# Mutating a nanobody against ribosomal protein uL22

The target was large ribosomal subunit protein uL22 from Rhodospirillum rubrum.

Target sequence: MGKQATERRLADTEARAITKMIRTSPYKLNLVAESIRGKTAERALAELTFSKRRMADTVKKTLQSAIANAENNHQLDVDQLIVSEAYVGKAMVLKRWRARARGRVGKILKPFSNLTIVVRERGETA

Starting nanobody: QVQLQESGGGLVQAGGSLRLSCAASGSTHRLKLGGWYRQAPGKQREFVAISDGTRTLLAGSVKGRFTISRDNAKNTVYLQMNSLEPEDTAVYYCNVLLGTRLYWGQGTQVTVSA

All structures and binding outcomes described here were predicted by computation, and none was measured.

Mutant 1. In silico, T56E in the binder's CDR2 (numbered sequentially along the chain) left affinity about unchanged. Threonine and glutamate both only grazed target F50, so the new charge probably had little to act on. The starting design remained the template, the best design so far and the basis for the next mutant.

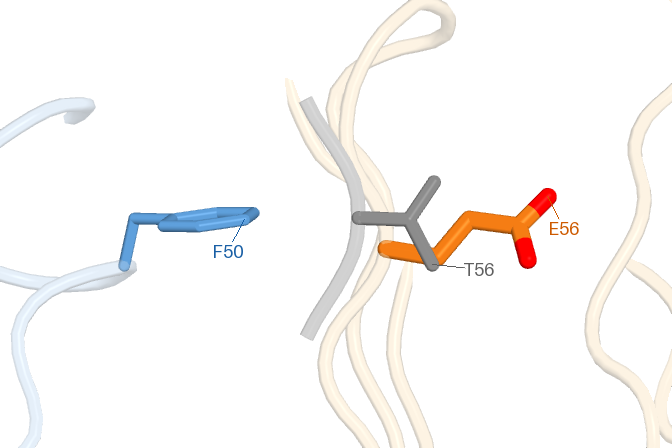
T56E beside target F50, with the old side chain in gray, the new one in orange and the target in blue. Here and below, any dashes link polar atoms that lie close in one sampled model; some don't hold up in repeat predictions, and the text doesn't count them.

Mutant 2. The L97D mutant, in CDR3, was predicted to bind far more weakly than the template. Leucine had rested against target L45 and A46, whereas the mutant could not be placed reliably. Burying a carboxylate against these nonpolar helix residues was probably too costly.

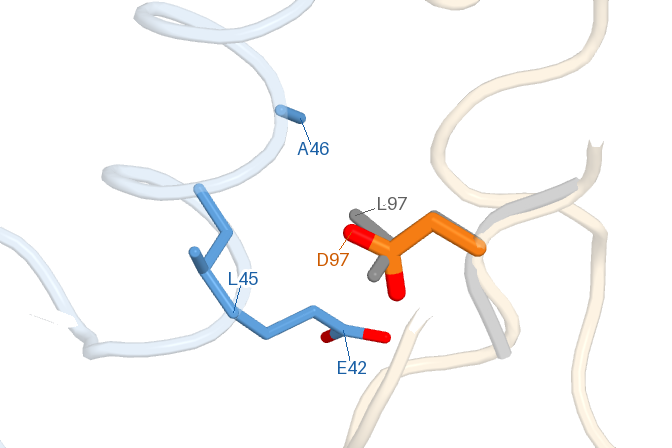
L97D overlaid on the template's pose, with target E42, L45 and A46.

Mutant 3. For H29E in CDR1, the prediction was a large loss of affinity. Histidine had hydrogen-bonded to D79 in a target loop. No dependable complex emerged, but glutamate would presumably lose that bond and repel the aspartate.

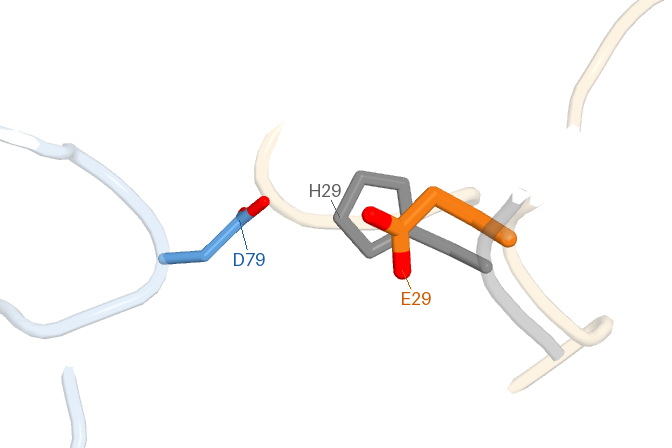
H29E beside target D79.

Mutant 4. With L97Y in place, the binder was predicted to underperform the template. Tyrosine kept the contact with target L45 but lost A46. It hydrogen-bonded to target Q64, and binder T100 gained a hydrogen bond to the backbone of target V78, yet these additions apparently did not make up for leucine's fit.

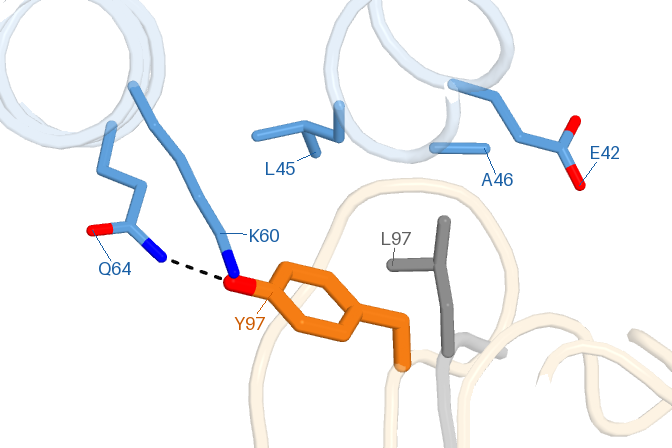
L97Y among target E42, L45, A46, K60 and Q64.

Mutant 5. In silico, L33M in CDR1 together with R55K in CDR2 lowered affinity sharply. L33 had lain against target A46 and T49, while R55 had formed a salt bridge with target E47 and leaned on F50. Although both mutations looked conservative, the pair gave no reliable structure, and neither could be blamed individually.

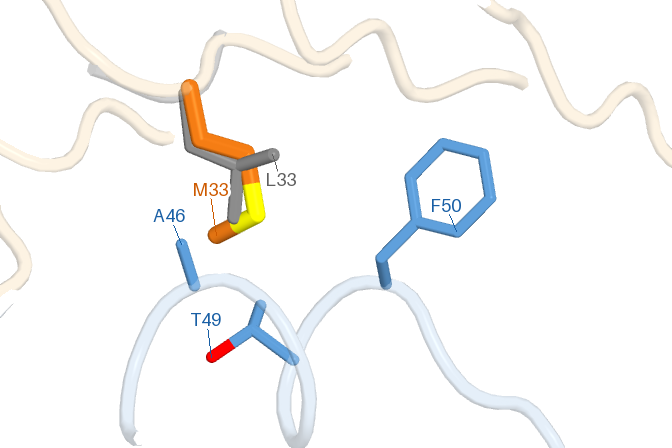
L33M overlaid on the template's pose, with target A46, T49 and F50.

Mutant 6. The mutant combining L33V with L57I in CDR2 was a stronger predicted binder than the template. V33 still touched target A46 and T49, while I57 kept target F50 and lost K52. These contacts did not explain the gain, and neither mutation was tried alone. Both were carried into the new template.

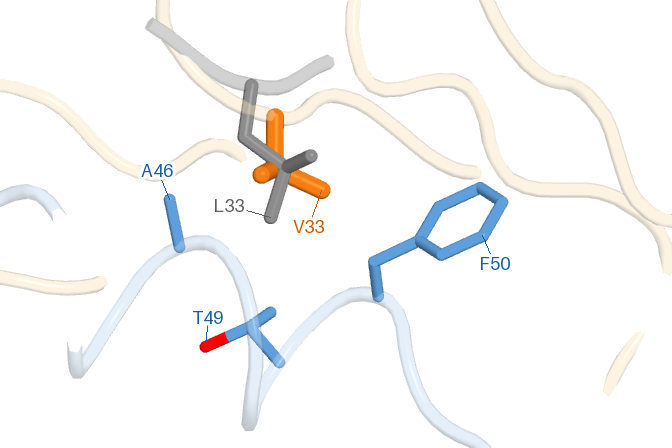
L33V with target A46, T49 and F50.

Mutant 7. For R55D, the computed outcome was a steep fall in affinity, with no trustworthy binding geometry. Aspartate put a negative charge where arginine had paired with target E47, and it was probably also too short to cover F50.

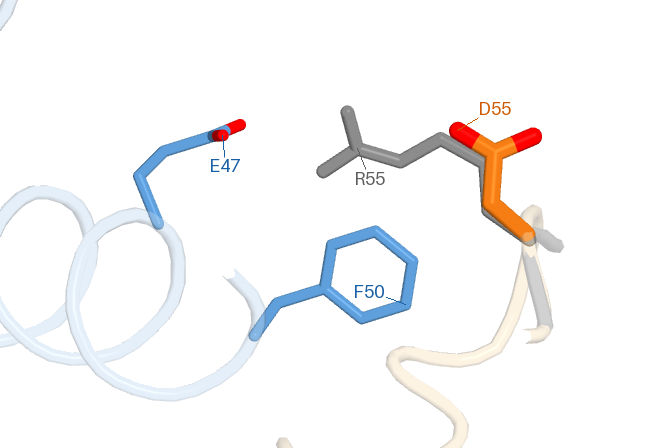
R55D overlaid on the template's pose, with target E47 and F50.

Mutant 8. With L97K in place, predicted binding fell far below the template's, and the binder's placement became uncertain. Charges of both signs had now fared badly opposite target L45 and A46, suggesting that this patch needed a nonpolar partner.

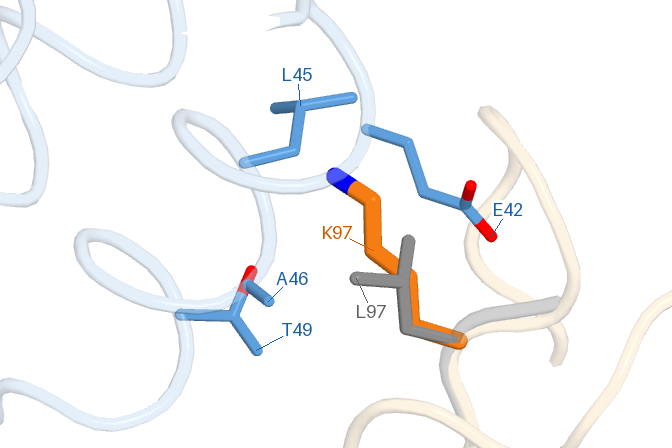
L97K overlaid on the template's pose, with target E42, L45, A46 and T49.

Mutant 9. In silico, R55K with L102N in CDR3 greatly reduced affinity and left no credible complex. Lysine may have failed to reproduce arginine's hold on target E47 and F50, or asparagine may have lost leucine's packing against target K60. R55K had now appeared in two poor pairs, which made it suspect without isolating its effect.

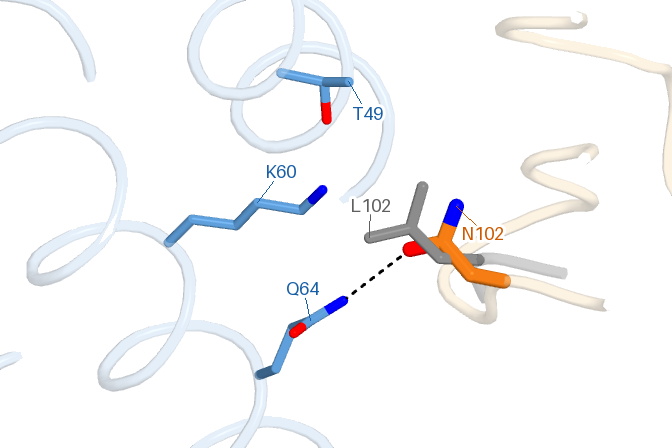
L102N near target T49, K60 and Q64.

Mutant 10. The D52E mutant, in CDR2, was predicted to be a much weaker binder than the template. Aspartate had sat against target F50. Glutamate kept the charge and added one methylene, so crowding was a plausible cause, though there was no reliable structure to check.

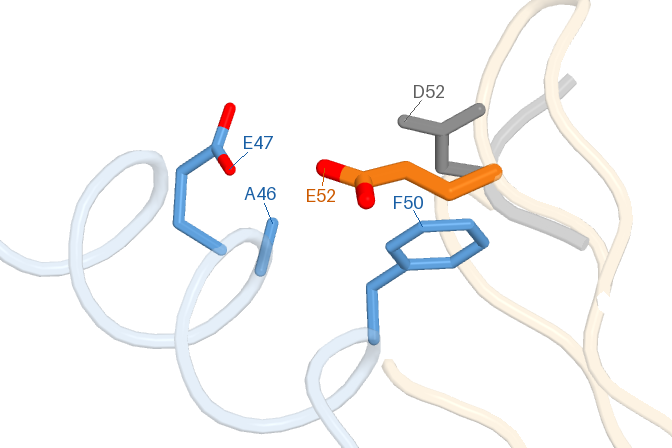
D52E overlaid on the template's pose, with target A46, E47 and F50.

Mutant 11. For L97N with G99A, both in CDR3, the prediction was a severe loss of affinity, without a well-defined complex. Asparagine put a polar amide where leucine had met target L45 and A46. G99 had only brushed target E42, but replacing a glycine can restrict a loop, so either mutation could have contributed.

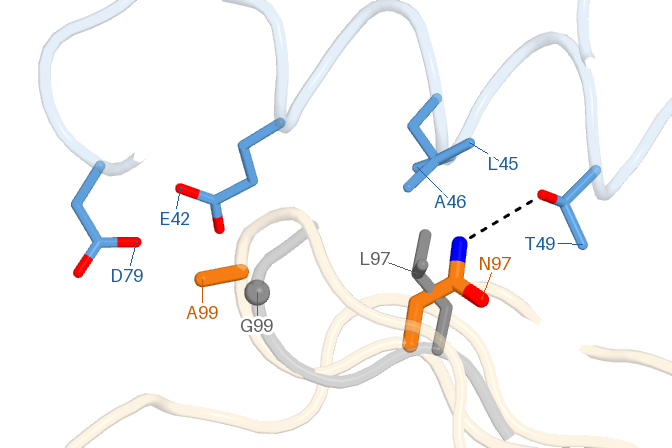
L97N and G99A with target E42, L45, A46, T49 and D79.

Mutant 12. With D52N in place, the binder was expected to bind far less well than the template, and its position on the target was unresolved. Asparagine is close to aspartate in size but neutral. Taken with D52E, this suggested that both charge and length mattered, which the old contact with target F50 alone did not explain.

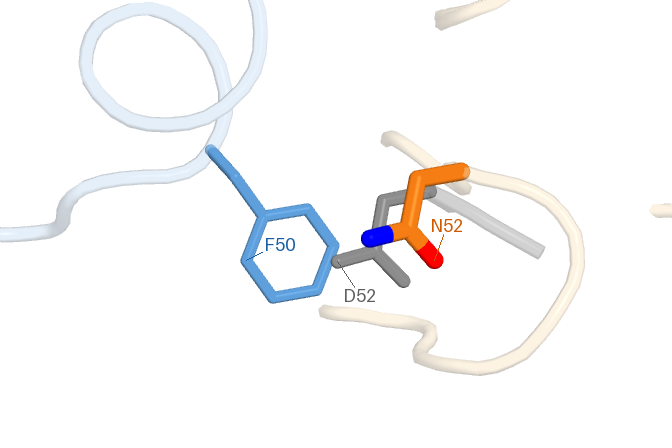
D52N beside target F50.

Mutant 13. In silico, L102R cut affinity heavily and yielded no convincing arrangement. Leucine had lain against target K60, probably along the hydrocarbon part of the lysine. Arginine would instead bring two positive charges together.

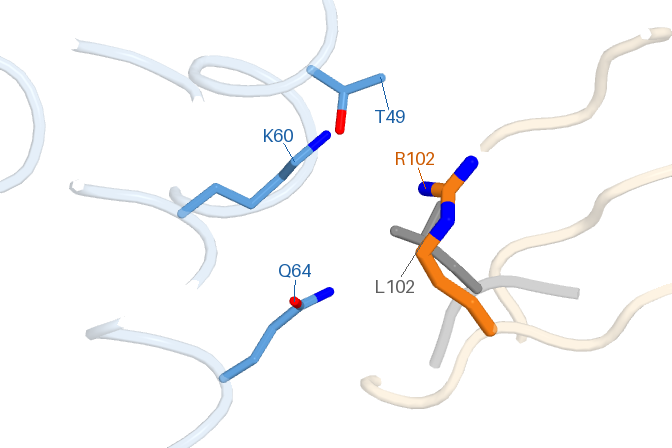
L102R near target T49, K60 and Q64.

Mutant 14. The I50V mutant, in CDR2, was a weaker predicted binder than the template. Isoleucine had reached target T49, F50 and K52, whereas valine, one carbon smaller, reached only F50. A new salt bridge between binder K32 and target E42 apparently did not repay the lost packing.

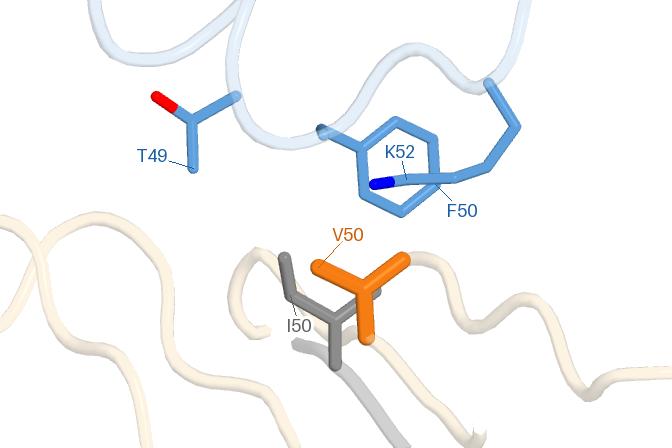
I50V with target T49, F50 and K52.

Mutant 15. For L97F, the computed result was a large drop in affinity, with no dependable placement. Since phenylalanine is hydrophobic too, the site at target L45 and A46 seemed to require leucine's size and shape as well. Tyrosine's milder loss, on the earlier template, may have reflected its hydrogen bond to target Q64.

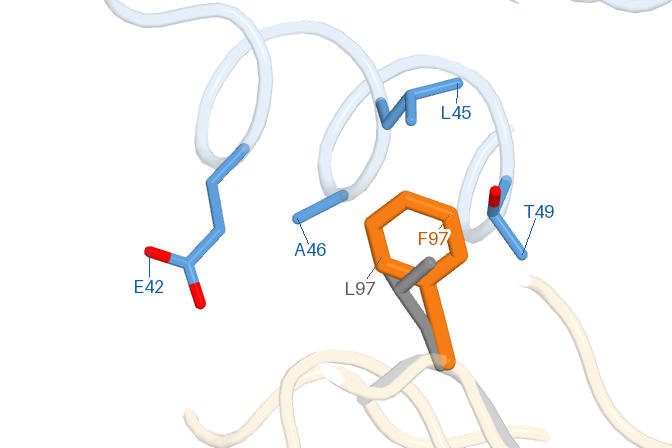
L97F overlaid on the template's pose, with target E42, L45, A46 and T49.

Mutant 16. With T100V in CDR3, the binder was predicted to outbind the template. Valine preserved threonine's contacts with target A41, E42, L45 and I67 and added V78. Exchanging a hydroxyl for a methyl kept the branched shape and probably suited this largely nonpolar surface better. This mutant became the template.

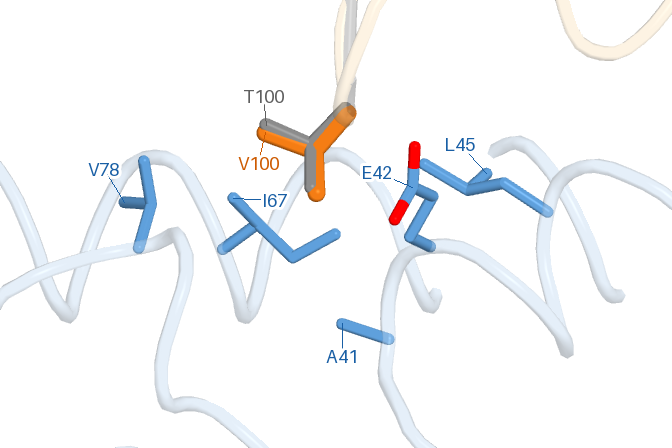
T100V among target A41, E42, L45, I67 and V78.

Mutant 17. In silico, G99R lowered affinity. Where glycine had scarcely met target E42, arginine reached target D79 and formed a salt bridge, and binder K32 gained another with E42. However, binder H29 lost its hydrogen bond to D79, suggesting that arginine had displaced a more useful partner.

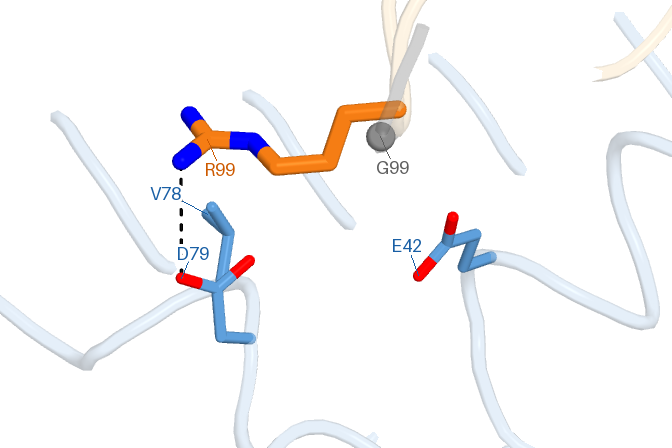
G99R with target E42, V78 and D79.

Mutant 18. The I57R mutant was predicted to bind more strongly than the template. Isoleucine had touched only target F50, whereas arginine lay against F50 and K52 and hydrogen-bonded to the backbone of F50 and S51. These gains apparently outweighed the loss of the binder framework's contacts with target K52, a hydrogen bond from Y37 and packing from F47. I57R joined the template.

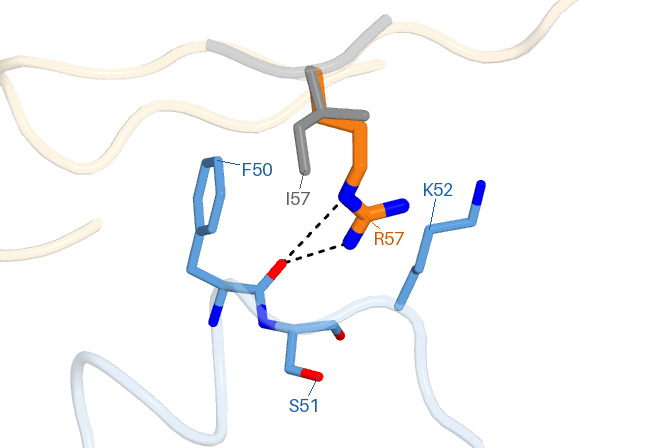
I57R with target F50, S51 and K52.

Mutant 19. For D52N with G99R, the prediction was reduced affinity. N52 still touched target F50, and salt bridges again joined binder R99 to target D79 and binder K32 to target E42. Meanwhile, the binder lost H29's hydrogen bond to D79, R55's salt bridge to target E47 and V100's contact with target L45. The setback was milder than with D52N alone, but the template had changed, so G99R could not be credited with a rescue.

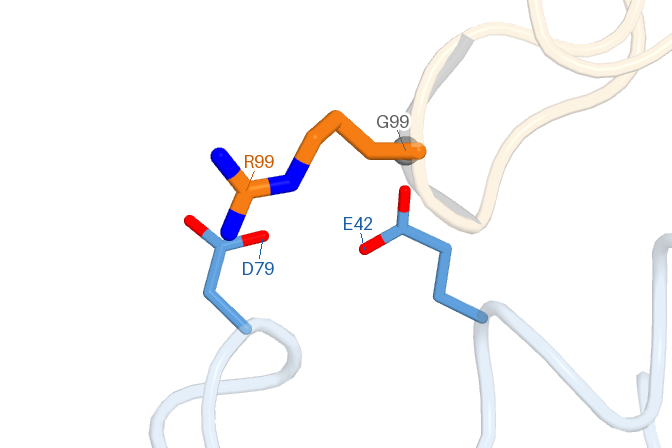
G99R with target E42 and D79.

The best design was mutant 18, which differed from the start by L33V, L57R and T100V. It had a confidently modelled interface and was predicted to bind far better than the starting nanobody.

Final sequence: QVQLQESGGGLVQAGGSLRLSCAASGSTHRLKVGGWYRQAPGKQREFVAISDGTRTRLAGSVKGRFTISRDNAKNTVYLQMNSLEPEDTAVYYCNVLLGVRLYWGQGTQVTVSA

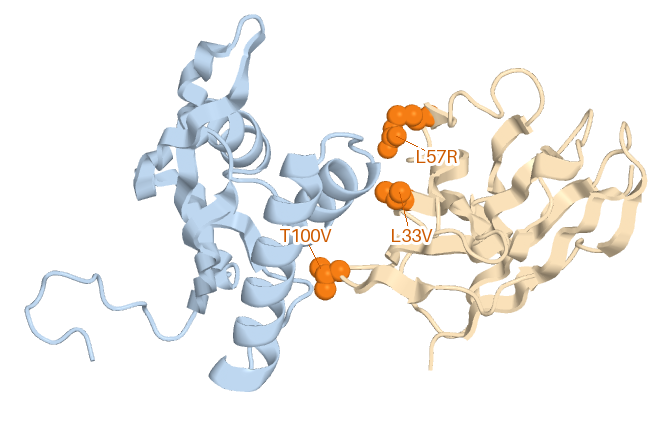
The final complex, with the target in pale blue, the binder in pale orange and the side chains that differ from the start as orange spheres.

Against this target, the predictions favored closely fitting aliphatic side chains on the helical surface. Binder position 97 preferred leucine against target L45 and A46, position 100 preferred valine against the patch around target A41, L45 and I67, and position 50 preferred isoleucine against target T49 and F50. Leucine suited position 102 beside target K60, and valine suited position 33, although it was tried only in a pair.

Around that core, the predictions favored specific polar partners on the binder: H29 for target D79, D52 beside target F50, R55 for target E47, and R57 for the backbone of target F50 and S51. Binder R101 also formed a salt bridge with target E71 in the final model, but its importance went untested. The changes to avoid were charged or aromatic residues at binder position 97, acidic ones at 29 or 55, a smaller one at 50, arginine at 99 or 102, and even close substitutes for D52. New salt bridges did not improve predicted binding when they came at the expense of existing packing or the H29 hydrogen bond.